The surface this nanobody covers on APOBEC-3G, a DNA cytosine deaminase, is made of several strands, the loops around them and parts of nearby helices. It mixes hydrophobic side chains, charged groups and exposed backbone.

The target sequence: MAAREIVCYEVEHMHNGTWVPLHQHRGFILNKASNNPGFPEGRHGELCLLDLISFWKLDLAQCYRVTCFISWSPCFSCAEKVAEFLQENPHVNLRIFAARIYDYQQGYKKGLRRLDRAGASISVMKYSEFRHCWDTFVDHRGHPFQPWEGLDEHSQDLSGRLQAVLQGN

The starting nanobody: QVQLQESGGGLVQPGGSLRLSCAASGTIARNIVMGWYRQAPGKERELVASIDGLGKTTYAESVEGRFTISRDNVKNTLYLQMNSLKPEDTAMYYCRDFNRDSWGQGTQVTVSS

Predicted structure:
């Protein structure tokens, strides 16, 4: 069974050289546990997002950027499926911000490189992304985002590790 | 991440032509929105041309009919063909990957007699 994850997402369309938000396609989704009908093995949040994108029936004459914020970077099998989706859907550009690098599976580096080669932007969440998610997706009731001790140092370390993986290390 | 490097700039007389290239260190997928910007001294960086994953192109009004953006996905290269160059085209030209929000270091184009 996949771990419980929330995937937060935003959609933009390209207009005159600028990404313009489509607020009606902003939200979040949960991954599907193995007890869901039709998903005996469960379904990771990033794949649920792909299903949602297909359901939206975006205008094929326009280009879109989908940004998602996830807890863990995609595993190898999900990376392969996302890469295939991007190759089949030239109107969709994908940007992934992950809070942590999922490095517990053999092949995780190969999966991340596969996504990168398919055109996905893969980054580690930093202060700005955490603040954005707080401001946008959390019922914060006016309370400002409170960064935790070591956030910047940890984010910088993870970003360096990710860049090394994407460069072949 | 893809690293972008522009080339092909230089000094050219008015009415001349140049072809700019933007090479990527990795693979540029055919569906990535890419573009060229330019910045003249003391001015803001401006969009010159873009190409999307569907092959649809856009151009700034000041360059339409003179510049052509294109992409070779086999060579992993974005091009800007610049014809009928004018002194007003003098600028540093930058390649941009709109999905990754990444920029090249730029290549200088100078149009003067």
């Amino acid at each position: 069974m996949a771990a419980r994850e929330i995937v937060c997402y935003e959609v933009e369309h390209m207009h005159n050289g600028t990404w313009v938000p489509l607020h009606q396609h902003r939200g979040f989704i949960l991954n599907k546990a193995s007890n869901n009908p039709g998903f005996p093995e469960g379904r990771h949040g990033e794949l649920c997002l792909l299903d949602l994108i297909s359901f939206w029936k975006l205008d094929l004459a326009q280009c879109y950027r989908v940004t998602c914020f996830i807890s863990w970077s995609p595993c190898f099998s999900c990376a392969e499926k996302v890469a295939e989706f991007l190759q089949e859907n030239p109107h969709v550009n994908l940007r992934i911000f992950a809070a942590r690098i999922y490095d517990y599976q053999q092949g995780y580096k190969k999966g991340l490189r596969r996504l990168d080669r398919a055109g996905a932007s893969i980054s580690v969440m930093k202060y700005s992304e955490f603040r954005h998610c707080w401001d946008t997706f959390v019922d914060h009731r006016g309370h400002p985002f409170q960064p935790w001790e070591g956030l910047d140092e940890h984010s910088q370390d993870l970003s360096g590790r990710l860049q090394a993986v994407l460069q072949g290390n | 991440q893809v690293q972008l490097q522009e080339s092909g700039g230089g000094l050219v007389q008015p009415g001349g032509s140049l072809r700019l290239s933007c090479a990527a260190s990795g693979t540029i997928a055919r569906n990535i929105v890419m573009g060229w910007y330019r910045q003249a001294p003391g001015k803001e960086r401006e969009l010159v041309a873009s190409i999307d994953g569907l092959g649809k192109t856009t151009y700034a009004e000041s360059v339409e009919g003179r510049f052509t953006i294109s992409r070779d996905n086999v060579k992993n290269t974005l091009y800007l063909q610049m014809n009928s160059l004018k002194p007003e085209d003098t600028a540093m030209y930058y390649c941009r990957d709109f999905n990754r929000d990444s920029w090249g270091q730029g290549t200088q184009v100078t149009v003067s007699s």

Structures and outcomes alike are computed, not measured, so any gain, loss or retention of binding is a computational prediction. Numbering runs sequentially along each chain, not by an antibody scheme. Mutated residues are always the binder's, and the partners they contact are the target's. Each mutant is built on and compared with the reference, the best design so far, which stays in place until a mutant outranks it.

Q: Asn31 in CDR1 hydrogen-bonds to the backbone of Leu86 and Val92, Gly53 in CDR2 grazes Cys63 and Pro90, and Asn99 in CDR3 bonds to the backbone of Leu94 and Gly119. What does Asn31→Val/Gly53→Ala/Asn99→Phe do?

A: It ranks far worse, and no reliable bound pose emerges. Valine and phenylalanine cannot make an amide's hydrogen bonds, a plausible cause, though the three mutations cannot be separated.

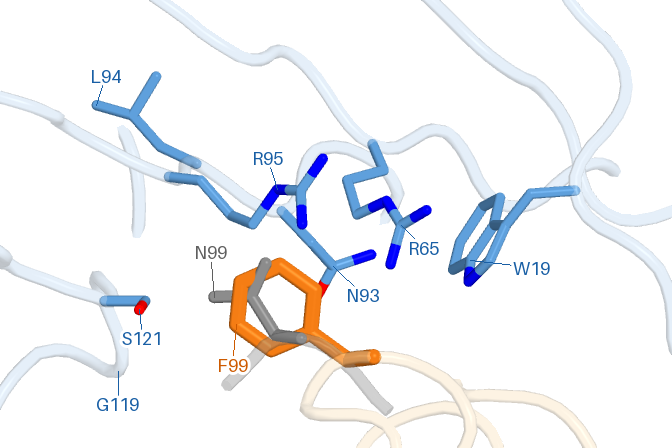
Asn99→Phe near the target's Asn93, Leu94 and Gly119, with the old side chain gray, the new one orange and target residues blue. The close-ups each come from a single predicted structure, whose polar contacts are dashed; a bond that most other predictions lack is treated as absent in the text.

Q: Val33 rests on Met14, Trp19 and Cys63, Asn99 lies against Asn93, and Arg100 forms a salt bridge with Asp116. How does Val33→Trp/Asn99→Glu/Arg100→Gln fare?

A: The calculation strongly disfavors it and cannot place the binder with confidence. Glutamate cannot donate bonds to backbone carbonyls and glutamine forms no salt bridge; either loss might matter, as might tryptophan's bulk.

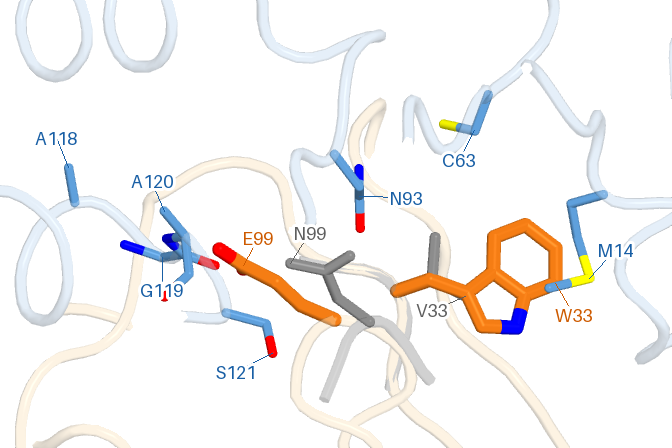
Val33→Trp/Asn99→Glu laid onto the reference pose, near the target's Met14, Cys63 and Asn93.

Q: Arg30 bonds to the backbone of Gln87, Ile32 leans on Gly119, and Asn99 reaches the backbone of Leu94. What about Arg30→Phe/Ile32→His/Asn99→Arg?

A: This ranks far worse, with no dependable pose. Phenylalanine gives up a hydrogen bond, and arginine may be too long for the space asparagine occupies.

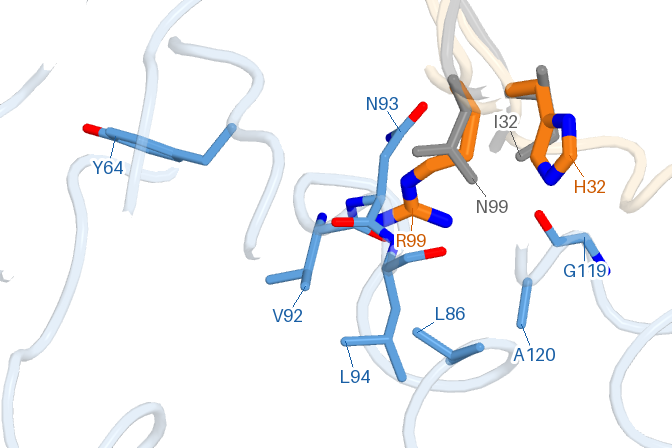
Asn99→Arg/Ile32→His laid onto the reference pose, near the target's Asn93, Leu94 and Gly119.

Q: Asp101 in CDR3 pairs with both Arg65 and Arg95. What follows from Asp101→Gln?

A: The mutant ranks far worse, and its placement becomes uncertain. Glutamine is polar but neutral, so this single mutation suggests that the two arginines need a negative partner.

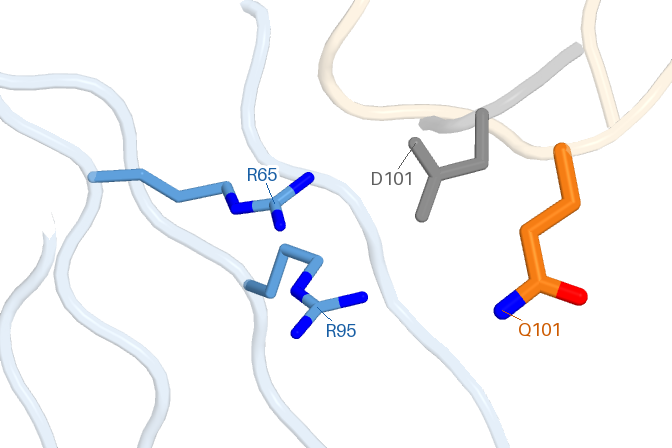
Asp101→Gln beside the target's Arg65 and Arg95.

Q: Thr27 in CDR1 sits against Arg117, while Gly53 only brushes Cys63 and Pro90. Where does Thr27→Trp/Gly53→Leu land?

A: It is heavily disfavored, without a convincing complex. Both mutations add bulk, and a glycine so near the target may leave little room for a side chain.

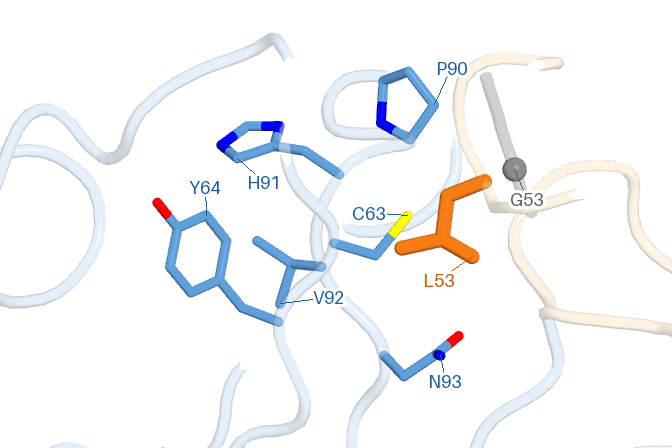
Gly53→Leu near the target's Cys63, Pro90 and Asn93.

Q: Arg30 bonds to the backbone of Gln87, Asn31 to that of Leu86 and Val92, and Arg100 pairs with Asp116. What comes of Arg30→Phe/Asn31→Asp/Arg100→Gly?

A: It ranks far worse and finds no settled pose. All three positions lose side-chain hydrogen-bond donors. Aspartate keeps asparagine's shape, but its charge would be expected to repel backbone carbonyls.

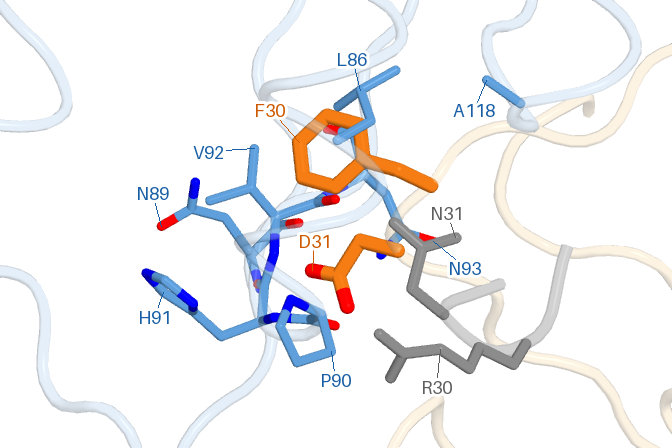
Asn31→Asp/Arg30→Phe laid onto the reference pose, near the target's Leu86, Pro90 and Val92.

Q: Take Arg30, bonded to Gln87, and Ile32, lying on Gly119. How is Arg30→Val/Ile32→Gly judged?

A: The calculation strongly disfavors the pair and yields no trustworthy pose. Both side chains shrink, probably costing contact, and glycine may also loosen CDR1.

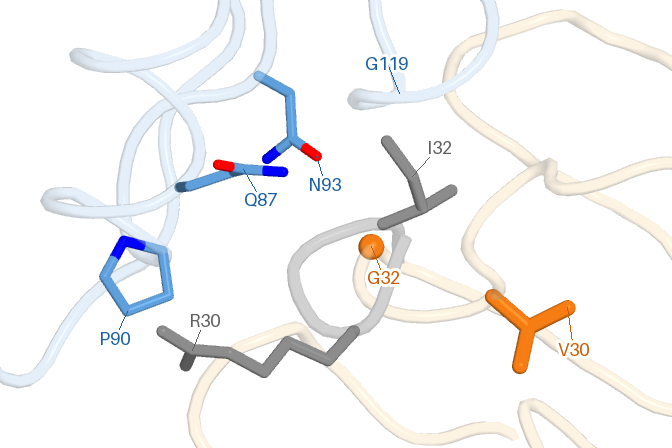
Ile32→Gly/Arg30→Val near the target's Gln87, Asn93 and Gly119.

Q: Ala29 touches Ala118, Leu54 covers Ala61, Cys63 and Pro90, and Phe98 lies on Met14, Gly17 and Trp19. What does Ala29→Leu/Leu54→Val/Phe98→Tyr bring?

A: It ranks worse. Tyr98 keeps phenylalanine's contacts, but Leu29 finds no stable partner and Val54 rests on His91 instead. The binder's Asn31 and Val33 also lose bonds to Leu86 and Asn93, so a disturbed CDR1 may contribute.

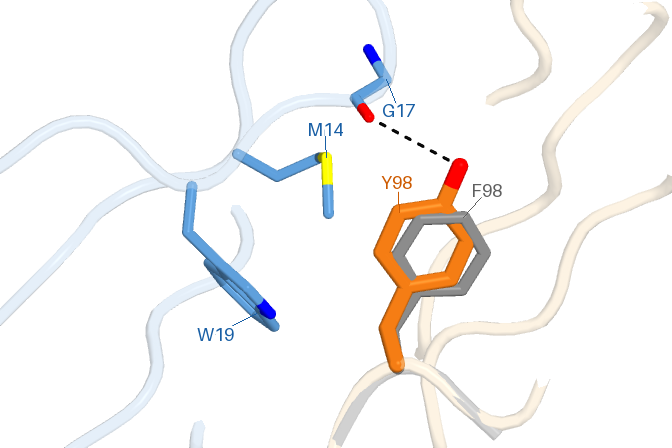
Phe98→Tyr against the target's Met14, Gly17 and Trp19.

Q: Ile32 has Gly119 as its partner. What happens with Ile32→Ser alone?

A: The mutant ranks far worse, and the model cannot settle on a pose. Serine is short and polar, so the position probably needs a longer carbon chain, to cover the target or to support its own loop.

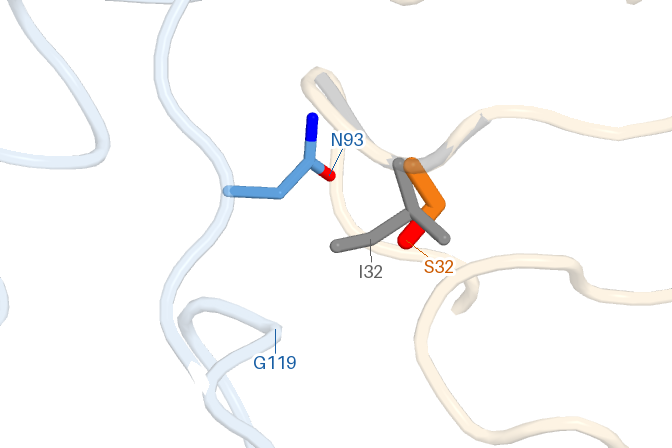
Ile32→Ser beside the target's Asn93 and Gly119.

Q: Ala29 meets Ala118, Asn31 bonds to Asn93 through its own backbone, and Ile32 meets Gly119. How does Ala29→Asn/Asn31→Pro/Ile32→His rank?

A: Far worse, with no credible pose. Proline has neither a backbone NH nor a side-chain amide and could distort CDR1, although replacing Ile32 might be enough.

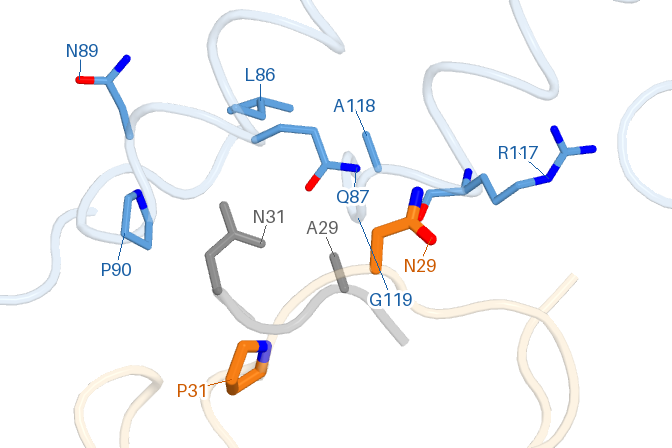
Ala29→Asn/Asn31→Pro near the target's Leu86, Pro90 and Ala118.

Q: Phe98 contacts Met14, Gly17 and Trp19, and its backbone bonds to Trp19 and Arg65. What is the effect of Phe98→Leu?

A: It ranks better and becomes the reference. Leu98 keeps the backbone bonds and still lies on Met14 and Gly17, though no longer on Trp19. The binder's framework Tyr37 gains a bond to the backbone of Gly17, and its Arg100 one to that of Ala120. A smaller hydrophobic side chain may let the nanobody sit closer.

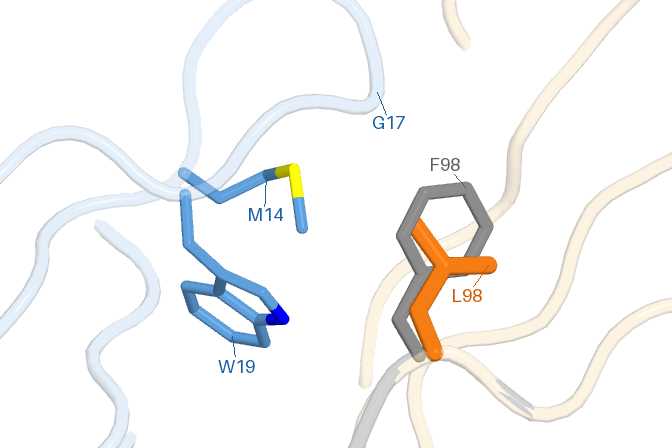
Phe98→Leu against the target's Met14, Gly17 and Trp19.

Q: In this reference, Ile32 still lies on Gly119, and Asn99 bonds to the backbone of Leu94 and Gly119. What about Ile32→Val/Asn99→His?

A: It is strongly disfavored. His99 preserves those bonds and adds contact with Arg65, Arg95 and Ser121, while Val32 only skims Asn93 and Gly119. The binder's Leu98 loses its backbone bond to Arg65. The ring may crowd its neighbors, or valine may be too short; more contact at one position does not ensure a better design.

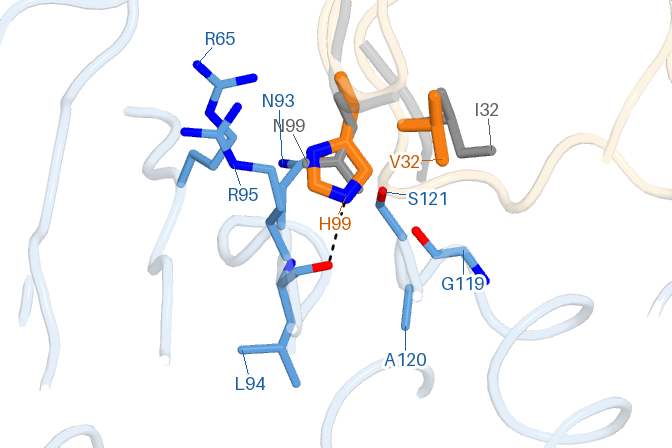
Asn99→His/Ile32→Val near the target's Arg65, Asn93, Leu94 and Gly119.

Q: Gly53 lightly touches Cys63 and Pro90, and Leu54 now covers Ala61, Pro90 and His91. How does Gly53→Leu/Leu54→Asn do?

A: It ranks far worse, with no well-defined pose. Every mutant so far that gives position 53 a side chain has dropped sharply, which hints at a need for glycine, though always alongside other mutations.

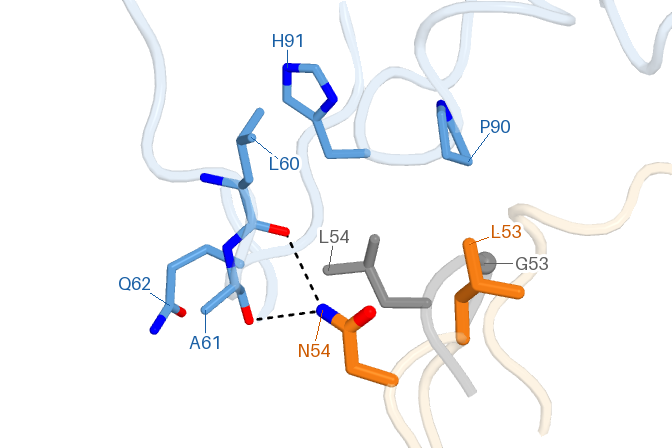
Leu54→Asn/Gly53→Leu near the target's Ala61, Pro90 and His91.

Q: Thr27 rests on Asp116 and Arg117, and Arg96 in CDR3 is just within reach of Gly17. What results from Thr27→His/Arg96→Tyr?

A: The calculation strongly disfavors it, leaving the pose in doubt. Rings may fit poorly at either site, but these modest contacts do not explain so large a fall.

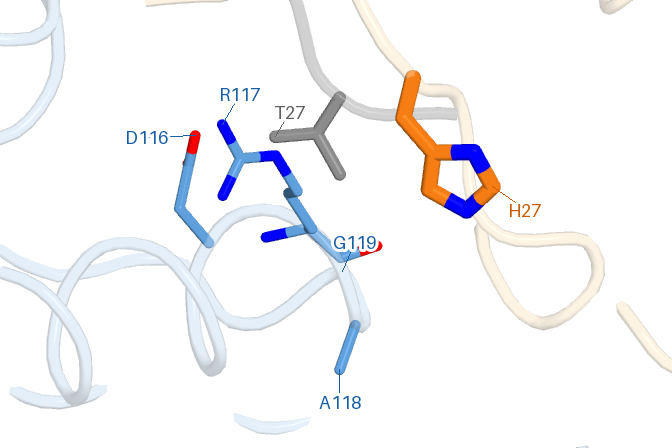
Thr27→His near the target's Asp116 and Arg117.

Q: Ala29 now only grazes Arg117, Ala118 and Gly119. What does Ala29→Met do?

A: It ranks worse. Met29 makes no lasting contact, and the binder's Ile28 replaces its Thr27 against Arg117. As with leucine here, the larger side chain seems to shift the loop without finding a pocket.

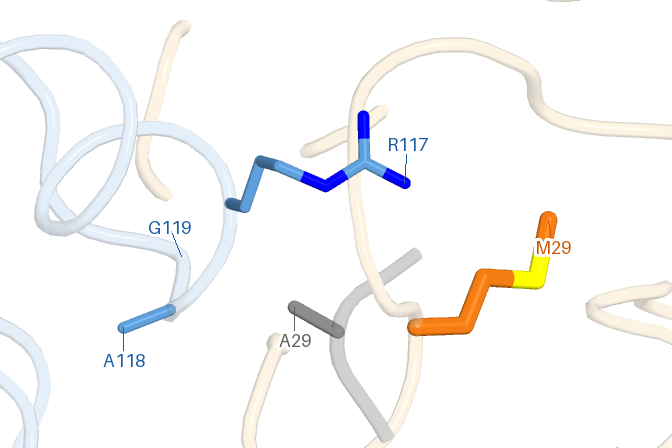
Ala29→Met near the target's Arg117, Ala118 and Gly119.

Q: Ile32 lies on Gly119, Val33 on Trp19, and Leu54 on Ala61, Pro90 and His91. How is Ile32→Arg/Val33→Phe/Leu54→Val judged?

A: The calculation favors it, and all three mutations enter the reference. Arg32 forms a salt bridge with Asp116, Phe33 spreads over Met14, Trp19, Cys63 and Asn93, and Val54 keeps only Pro90. Arginine offers a long carbon chain with a complementary charge, and phenylalanine plausibly fills the hydrophobic patch better than valine. No mutation can take the credit alone.

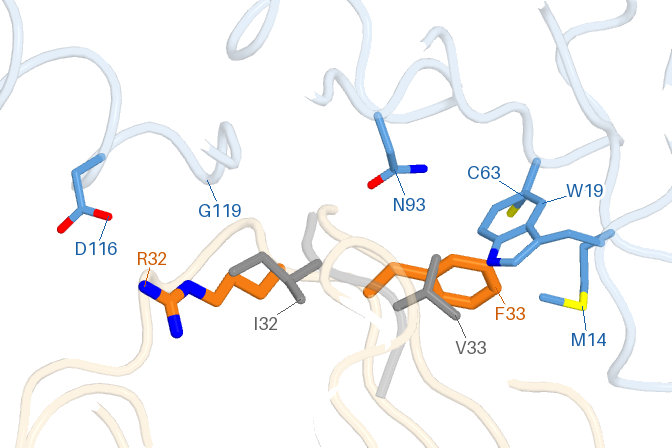
Val33→Phe/Ile32→Arg near the target's Met14, Trp19, Cys63 and Asp116.

Q: Gly53 brushes Pro90, Asn99 bonds to the backbone of Leu94 and Gly119, and Asp101 pairs with Arg65. What follows from Gly53→Arg/Asn99→Pro/Asp101→Tyr?

A: It ranks far worse, and the binder shifts on the target. Arg53 gains bonds to Leu86, Asn89, Val92 and Asn93, but Pro99 loses those to Leu94 and Gly119, and Tyr101 merely rests on Arg95. The lost salt bridge is a likely contributor, given the earlier result with glutamine.

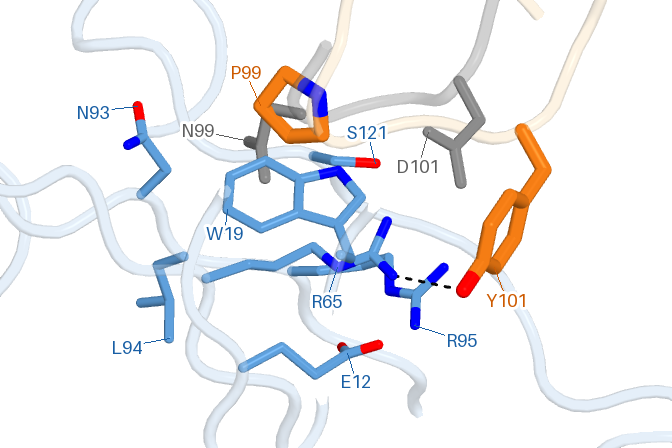
Asn99→Pro/Asp101→Tyr near the target's Arg65, Asn93, Leu94 and Arg95.

Q: Asp52 in CDR2 hardly reaches Cys63, and Val54 sits on Pro90. What does Asp52→Tyr/Val54→Gly give?

A: This mutant ranks better and becomes the reference. Tyr52 lies against Cys63, while Gly54 nearly lets go of Pro90. Elsewhere, the binder's Phe33 gains Val92, its Arg32 takes over the Ala120 bond from its Arg100, and its Asn99 trades Gly119 for Ser121. A ring probably suits cysteine better than a carboxylate does, and glycine may make room, but their shares are unknown.

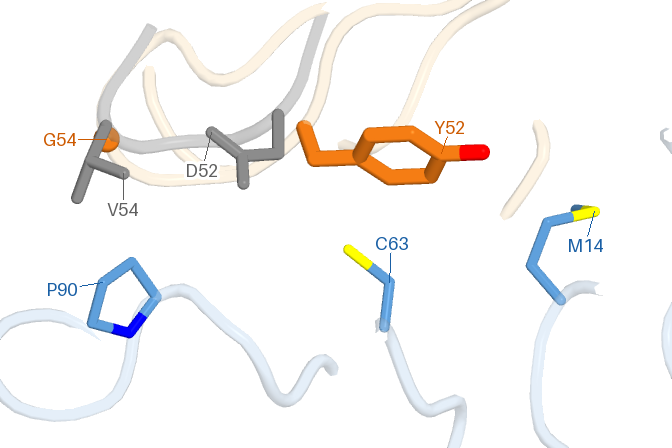
Asp52→Tyr/Val54→Gly near the target's Met14, Cys63 and Pro90.

That mutant is the best design overall, carrying Ile32→Arg/Val33→Phe/Asp52→Tyr/Leu54→Gly/Phe98→Leu. It ranks far better than the start, and its interface is predicted with confidence.

Its sequence: QVQLQESGGGLVQPGGSLRLSCAASGTIARNRFMGWYRQAPGKERELVASIYGGGKTTYAESVEGRFTISRDNVKNTLYLQMNSLKPEDTAMYYCRDLNRDSWGQGTQVTVSS

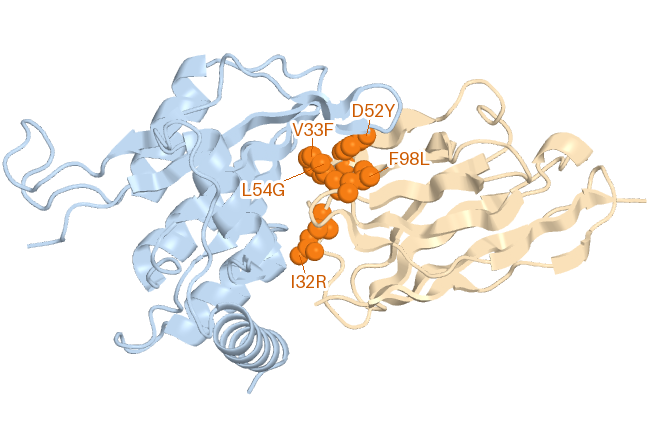
The final complex, with the target pale blue, the binder pale orange and the side chains that differ from the start as orange spheres.

What does this target want from a binder? The predictions favor an acid at binder position 101, facing the target's Arg65 and Arg95, and leucine over phenylalanine at 98, on Met14 and Trp19. Both preferences rest on single mutations. From combined mutations, they favor arginine at 32, reaching Asp116, and aromatic rings at 33 and 52: phenylalanine on Trp19, Val92 and Asn93, and tyrosine on Cys63. Position 54 can do without a side chain in that setting.

Hydrogen bonds, many to the target's backbone, complete the modelled interface. The binder's Asn31 bonds to Asn93 and Ala118, its Asn99 to Arg65, Leu94 and Ser121, its Arg100 to Ile122 and Ser123, and its Tyr37 and Arg96 to Gly17.

The predictions disfavor removing the charge at binder position 101, putting a short side chain at 32 and enlarging Ala29. Every mutant that replaces the binder's Asn31, Gly53, Asn99 or Arg100 also ranks far worse, so these look worth keeping, although none is tested alone.